User: The target is the bacterial general stress protein CsbD.

Target sequence: MSNESKRAEGAAEELGGKIKKGIGQLIGNEQMEAEGAAKELKGEAKQEAAKAAERVKGAIEEATGAIKNRVGHLIDNEQMQAEGRARELKGEARQKANE

Starting antibody Fv, numbered sequentially along each chain: VH: EVQLVESGGGLVQPGGSLRLSCAASGFTVSSYIMHWVRQAPGKGLEWVARIYPNGGTTRYADSVKGRFTISADTSKNTAYLQMNSLRAEDTAVYYCSREAPSIYPYMDVWGQGTLVTVSS VL: DIQMTQSPSSLSASVGDRVTITCRASQDIIRYLAWYQQKPGKAPKLLIYSASTLQSGVPSRFSGSRSGTDFTLTISSLQPEDFATYYCQQNAYSPWTFGQGTKVEIK

This is the structural model for those sequences.
């Protein structure tokens, strides 16, 4: 592994760490809300509990896609950016379909 | 206080060279992606170049590729834009800006700009 | 390159008016859009990022929205200090590109 590759990897990890902390707080809030909604359901809306779970899954896809895109941006990797954006779009669509 | 100050602009003949400086205070340039953005008189904004000093990665607009070089000196907390083979269409106010440390890129801090005039 | 088509190119408005500026991306950019304000002789200032998130310190009369590839900046009640030129910027694909600007003038 070249020194340039090691420095690029280190820079990506440093910036990614700062981003992960912010996203972790957001994802945690989304998941707690979805779990609370499911626990309150007593057969009144199985569909609403399933939708909440799908929204959490979509939020995770969106966040992880955005992270991948951000890391690709940092290290100037077009393929990583494209894959991250595709996942971000998929997660966004999942959330929208389950409102 | 987070601040960026550009310098090095001026009048230069076509084919000439200039080096712009962007001195940062209140943060460490090595931790941020830094950009140059230019604005021709009476015109809109055009992105020029970016650098992530910690990784050494750079990217340029097609209009300046091969003529401009973005760099950083982390010991001086300063980013640079070396401009060679200047053309009349390079006449603009040149801003440096910092990219925010967030998932979604955007430019959260801007300098006041330095004017480059390329004229015979 | 992604083209950002901003409209209108200029408008005249009075204090208190609701102002709407639009930006259309030539392809899907998700939420990778920012809005900047620029006053004469000054550097641009960030207003909104991620399509709709207000930057700290920006008055709440500013808002951003997205519908597919169409993005909107709204000023709910125009103030004297809001007369400026506004730019959208996509930051999904390199090169990052700006709309051509919308100049908001006093009527």
């Amino acid at each position: 592994m070249s020194n340039e590759s090691k420095r690029a990897e280190g820079a990506a990890e440093e910036l990614g760490g700062k981003i992960k902390k912010g996203i972790g707080q957001l994802i945690g809030n989304e998941q707690m809300e979805a779990e609370g909604a499911a626990k309150e359901l007593k057969g009144e809306a199985k569909q609403e509990a399933a939708k909440a779970a799908e929204r959490v899954k979509g939020a995770i896809e969106e966040a992880t896609g955005a992270i991948k895109n951000r890391v690709g941006h940092l290290i100037d990797n077009e393929q990583m950016q494209a894959e991250g954006r595709a996942r971000e779009l998929k997660g966004e669509a999942r959330q929208k379909a389950n409102e | 206080e987070v601040q960026l100050v550009e310098s090095g602009g001026g009048l230069v003949q076509p084919g000439g060279s200039l080096r712009l400086s962007c001195a940062a205070s209140g943060f460490t340039v090595s931790s941020y992606i830094m950009h140059w953005v230019r604005q021709a008189p009476g015109k809109g904004l055009e992105w020029v170049a970016r650098i992530y000093p910690n990784g050494g990665t750079t990217r340029y607009a097609d209009s300046v590729k091969g003529r401009f070089t973005i760099s950083a000196d982390t010991s001086k907390n300063t980013a640079y834009l070396q401009m060679n083979s200047l053309r009349a269409e390079d006449t603009a106010v040149y801003y440096c800006s910092r990219e925010a440390p967030s998932i979604y890129p955007y430019m959260d801090v801007w300098g006041q700009g330095t004017l480059v005039t390329v004229s015979s | 390159d992604i083209q950002m088509t901003q409209s209108p190119s200029s408008l005249s408005a009075s204090v208190g008016d609701r102002v709407t500026i639009t930006c259309r991306a030539s392809q899907d950019i998700i939420r990778y859009l920012a809005w900047y304000q620029q006053k004469p002789g000054k550097a641009p200032k960030l207003l909104i990022y991620s399509a709709s998130t207000l930057q700290s310190g920006v008055p709440s009369r500013f808002s951003g929205s997205r519908s597919g590839t169409d993005f909107t900046l709204t000023i709910s009640s125009l103030q004297p200090e809001d007369f400026a030129t506004y730019y959208c910027q996509q930051n999904a694909y390199s090169p990052w590109t700006f709309g051509q600007g919308t100049k908001v003038e006093i009527k």

Expert: Every structure and binding outcome here comes from computation, not from experiment.

User: Does VH S102N + VL Y32W help or hurt?

Expert: Neither, by prediction, so the starting design remains the incumbent. In CDR-H3, VH N102 keeps serine's hydrogen bond to target R70, which uses the binder's backbone. In CDR-L1, VL W32 still bonds to and rests against target E88, but trades tyrosine's hydrogen bond to target N69 for packing against A66 and N69. VH Y104 and P105 also gain packing, with no net benefit.

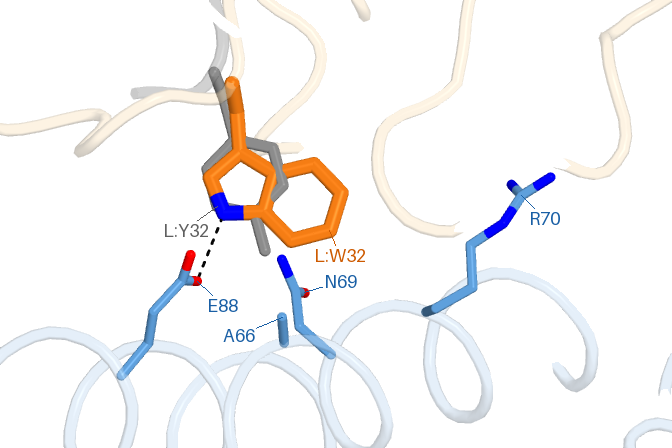
VL Y32W beside target A66, N69, R70 and E88, with the old side chain gray, the new one orange and target residues blue. Throughout, dashed lines are the polar contacts of just the one model drawn; a bond that most other predictions lack is treated as absent in the text.

User: Verdict on VL Y32R?

Expert: Neutral in the prediction, and the incumbent stays. Tyrosine bonds to target N69 and E88. Arginine could in principle pair with that glutamate, but its placement is too uncertain to explain the tie.

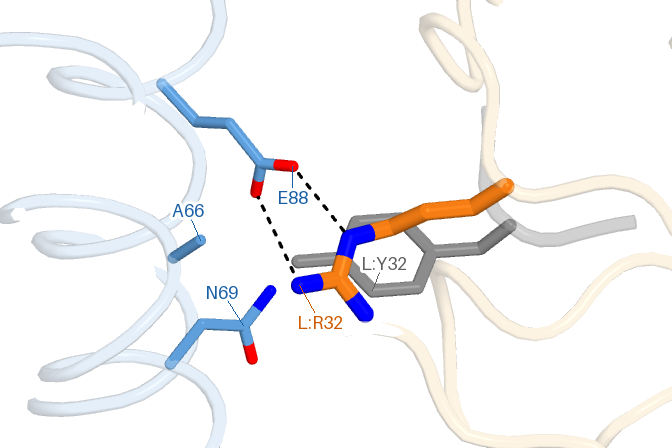
VL Y32R with target A66, N69 and E88.

User: Can you tell me whether VL A92N damages the interface?

Expert: No, it is predicted to benefit binding, and this candidate becomes the incumbent. Alanine, in CDR-L3, offers only a backbone hydrogen bond to target R85. Asparagine keeps it, lies against R85 and adds side-chain bonds to target N69 and R85. An amide both donates and accepts hydrogen bonds, which probably suits it to bridging these polar residues. VH Y104 also gains contact with target A66.

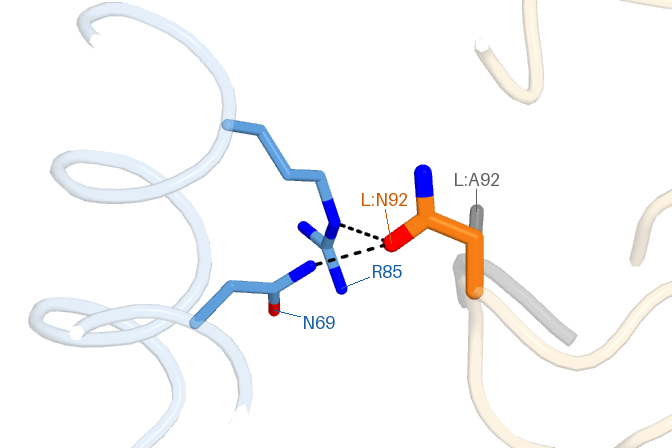
VL A92N with target N69 and R85.

User: Say whether VH Y52N hurts or helps.

Expert: It helps predicted binding and is carried forward. The CDR-H2 tyrosine leans on target L74, whereas asparagine hydrogen-bonds to the L74 backbone and to target D76. VH R50 loses its contacts with target H73, but a small polar group apparently suits this spot, where the helix gives way to a loop.

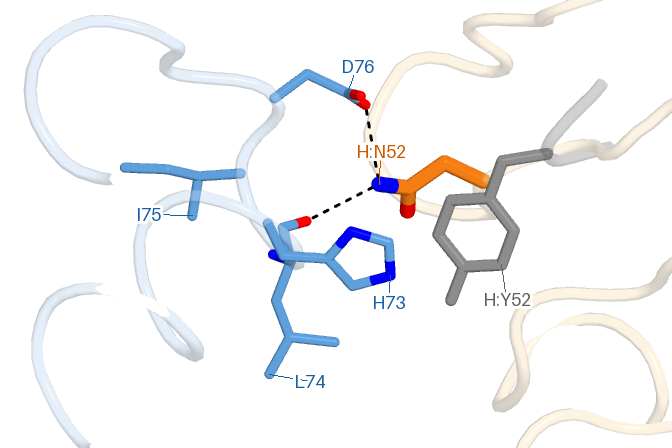
VH Y52N with target H73, L74, I75 and D76.

User: Does VH R59Q + VL I30F help or hurt?

Expert: It hurts in the model, so both edits are dropped. Neutral glutamine gives up the CDR-H2 arginine's salt bridges to target D76 and E78. In CDR-L1, isoleucine sits against target E88 and L89, while phenylalanine leaves the leucine and lies among E62, E88 and E92. VH Y104 also loses its bond to target E88. Either edit could be responsible.

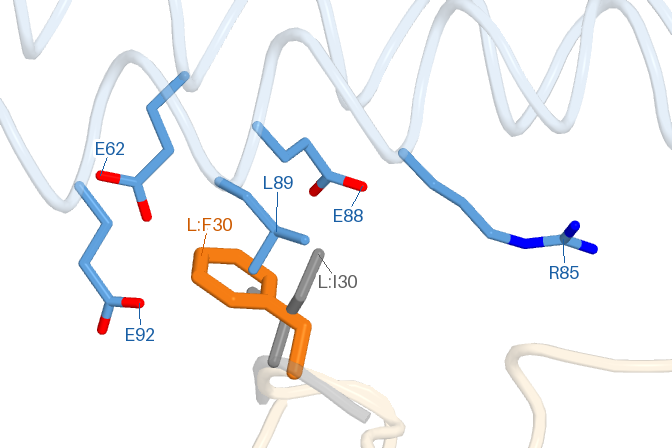
VL I30F with target E62, R85, E88, L89 and E92.

User: Verdict on VL Y93R?

Expert: Strongly detrimental, as predicted, and the incumbent stands. The CDR-L3 tyrosine lies against target R85, and arginine instead puts a positive charge beside it. Neighbouring VL N92 loses its bond to target N69, and VH Y104 and P105 lose packing. Losing the ring may unsettle the patch, with repulsion possibly adding to the cost.

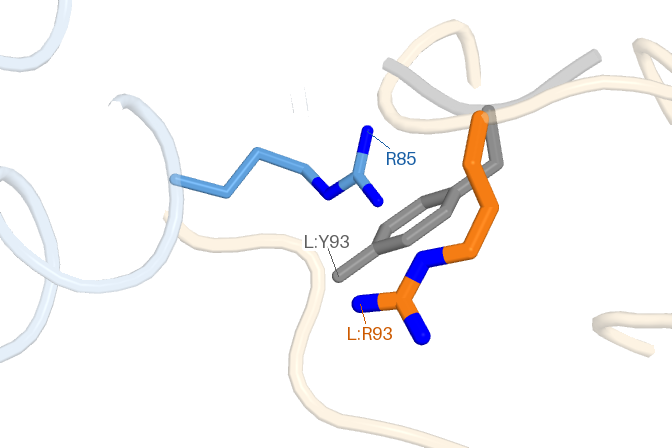
VL Y93R with target R85.

User: Would VH P101L + VL R31K damage the interface?

Expert: No, the prediction improves, and both edits join the incumbent. Before and after, VH 101 in CDR-H3 only grazes target R70, and VL 31 in CDR-L1 only brushes target E62. The contacts do not explain the gain, and neither edit can be credited alone.

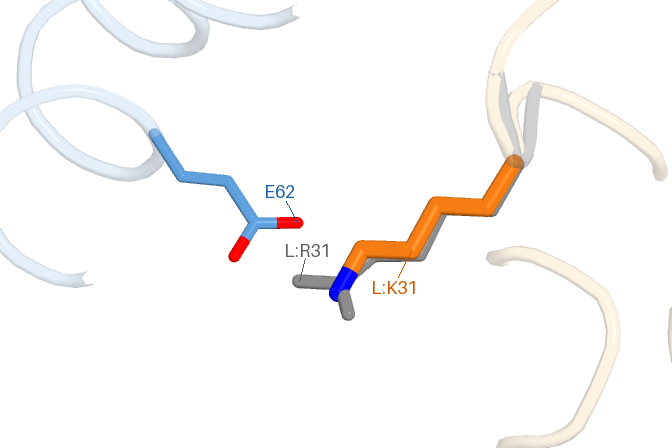
VL R31K with target E62.

User: Say whether VH T57V hurts or helps.

Expert: Neither, computationally, so threonine stays. Valine has a similar shape and keeps this CDR-H2 position against target D76, but lacks the hydroxyl that bonds to it. That bond appears dispensable.

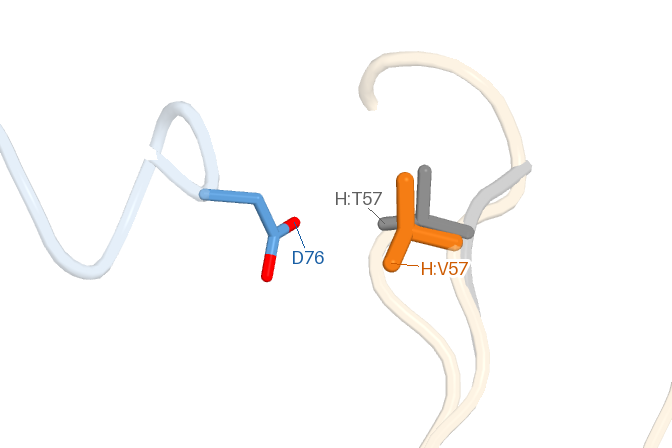
VH T57V with target D76.

User: Does VL N92A help or hurt?

Expert: It hurts predicted binding, and asparagine is retained. Alanine keeps only the backbone bond to target R85, losing the side-chain bonds to N69 and R85. VL I30 picks up contact with target R85, while VH P105 loses target R70. The reversal supports the amide's value even after the intervening edits.

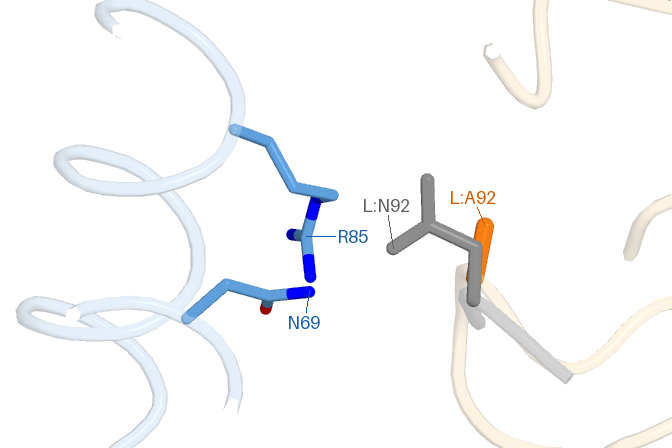
VL N92A with target N69 and R85.

User: Verdict on VL I30P + VL Y32K?

Expert: Predicted to be very detrimental, so neither is kept. The original pair covers target N69, E88 and L89, and neither replacement can be placed reliably. Proline might distort CDR-L1, and lysine lacks tyrosine's ring, but the cause is unresolved.

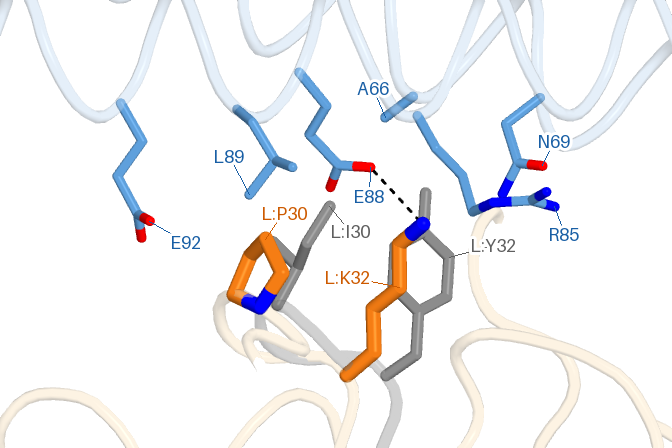
VL I30P + VL Y32K with target A66, N69, R85, E88, L89 and E92.

User: Can you tell me whether VH R50K + VH Y104F damages the interface?

Expert: Yes, binding is expected to suffer, and the incumbent holds. In this incumbent, VH R50 in CDR-H2 rests on target H73 and forms a salt bridge with D76, while the shorter lysine merely skims H73. Phenylalanine in CDR-H3 lacks the hydroxyl that bonds to target E88 and also loses A66. VH N52 and I103 each shed a contact too. Both edits look conservative, and their costs cannot be separated.

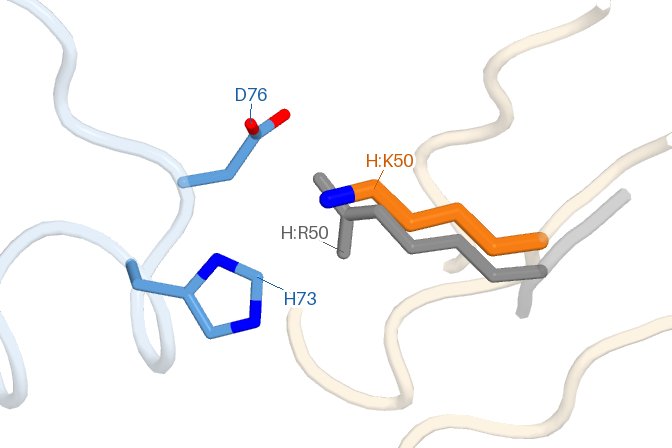
VH R50K with target H73 and D76.

User: Say whether VH E99D hurts or helps.

Expert: It hurts, according to the prediction, so glutamate stays in CDR-H3. Aspartate preserves the salt bridge to target R70 but loses the hydrogen bond and packing with H73. VL W96 also parts from that histidine, though VH P53 gains contact with target L74. Glutamate's extra carbon probably lets it reach both partners.

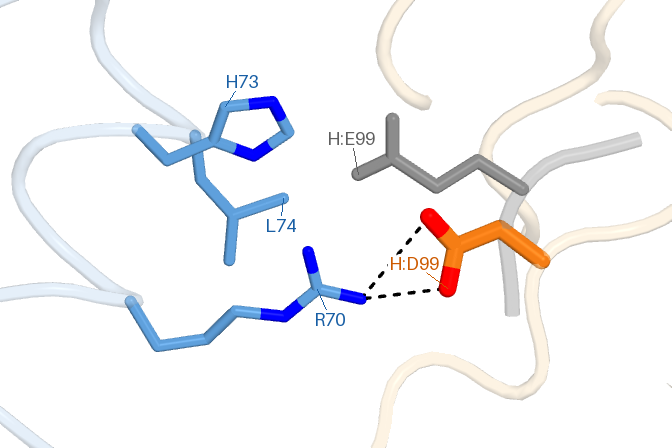
VH E99D with target R70, H73 and L74.

User: Does VH S102T help or hurt?

Expert: Neither, in the model, and serine remains. The backbone bond to target R70 survives, as it does with asparagine, so the side chain seems to matter little. VH R50 gains a bond to target H73 and VH Y104 packs against target E88, without a clear advantage.

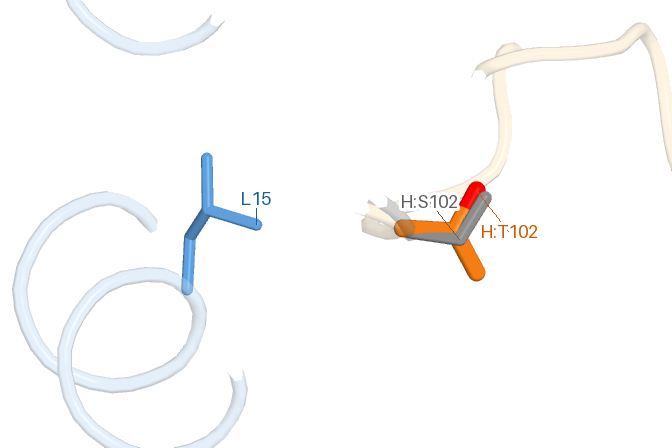
VH S102T with target L15, the old binder laid onto the new pose.

User: Verdict on VL Y93L?

Expert: Sharply detrimental by prediction, and it is discarded. Leucine still touches target R85, but VL N92 loses a hydrogen bond to that arginine. Since an uncharged replacement also fares badly, repulsion cannot be the whole story here. Tyrosine's flat ring may hold R85 in position and support the N92 bonds.

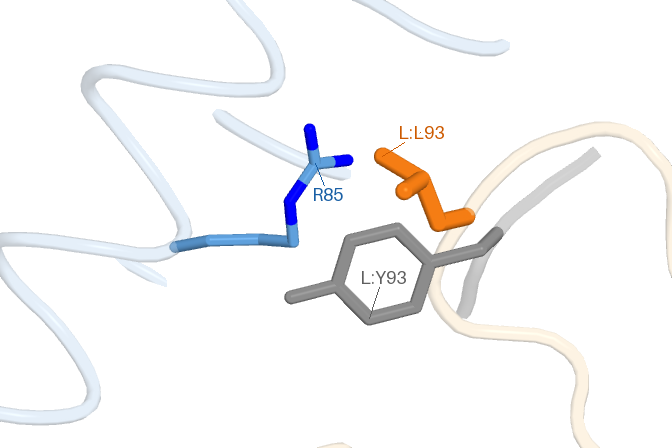
VL Y93L with target R85.

User: Would VL I30T damage the interface?

Expert: Yes, modelled binding suffers, so isoleucine stays. The smaller, more polar threonine keeps target L89 but loses E88. VH Y104 loses its bond to target E88, and VL N92 its packing on target R85. Isoleucine's size and shape seem to brace this patch.

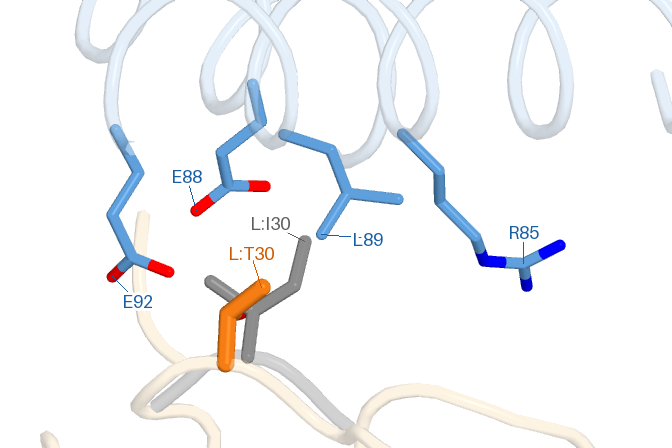
VL I30T with target R85, E88, L89 and E92.

User: Say whether VH S102T + VH I103V hurts or helps.

Expert: Neither is predicted, and the incumbent is unchanged. Threonine again keeps the backbone bond to target R70. Valine, one carbon smaller, holds target A66 but no longer reaches I67, while VH Y104 gains packing on target E88. A small trim in this part of CDR-H3 seems tolerated.

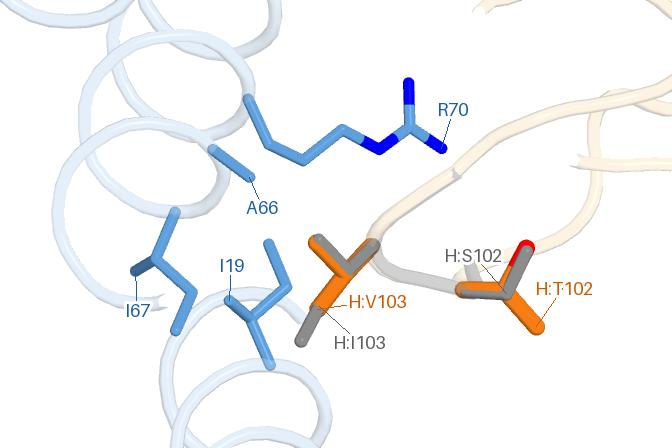
VH I103V + VH S102T with target I19, A66, I67 and R70, the old binder laid onto the new pose.

User: Does VH I103W help or hurt?

Expert: It hurts predicted binding badly and is not kept. Isoleucine nestles against target A66 and I67, whereas tryptophan keeps I67, leaves A66 and reaches K18 and I19. VH Y104 loses target A66, and VH T57 its bond to target D76. The large ring probably overfills the site and shifts the binder.

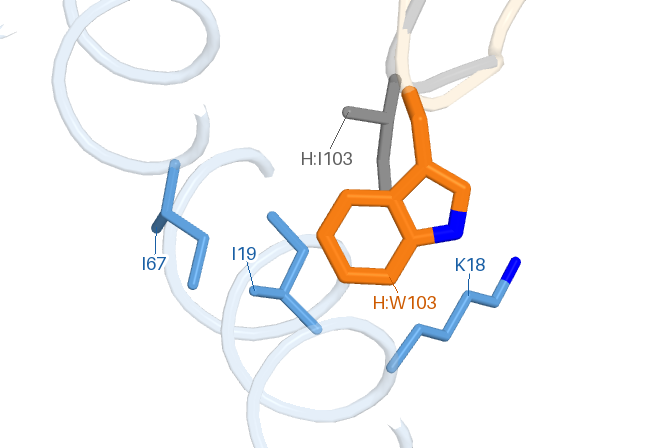
VH I103W with target K18, I19 and I67.

User: Which design is best overall?

Expert: The incumbent, carrying VH Y52N + VH P101L + VL R31K + VL A92N. Its predicted binding is far better than the start's, with moderate confidence in the modelled interface.

Final sequence: VH: EVQLVESGGGLVQPGGSLRLSCAASGFTVSSYIMHWVRQAPGKGLEWVARINPNGGTTRYADSVKGRFTISADTSKNTAYLQMNSLRAEDTAVYYCSREALSIYPYMDVWGQGTLVTVSS VL: DIQMTQSPSSLSASVGDRVTITCRASQDIIKYLAWYQQKPGKAPKLLIYSASTLQSGVPSRFSGSRSGTDFTLTISSLQPEDFATYYCQQNNYSPWTFGQGTKVEIK

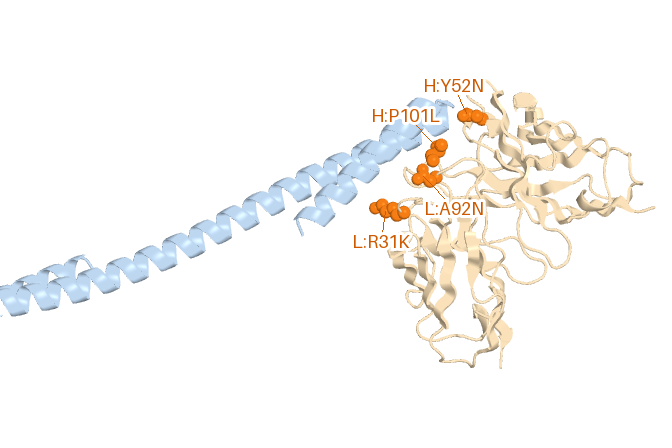
The whole final complex, with the target pale blue, the binder pale orange and side chains that differ from the start as orange spheres.

User: What does this target want from a binder?

Expert: The predictions favor polar side chains of the right reach, backed by well-fitted packing. Around target N69 and R85, they favor an amide at VL 92 and tyrosine at VL 93. Target R70 and H73 suit the longer acid at VH 99. The acidic D76 and E78 region suits asparagine at VH 52 and probably arginines at VH 50 and 59, though those two are only changed in paired edits.

Compact hydrophobic side chains fit at VH 103, against target A66 and I67, and isoleucine suits VL 30, against target E88 and L89. VH Y104 and VL Y32 bond to target E88, although VL 32 tolerates some change, as do VH 57 and 102.

The predictions argue against replacing the VL 93 ring with arginine or leucine, putting tryptophan at VH 103, or shortening the side chains at VH 99, VL 30 and VL 92.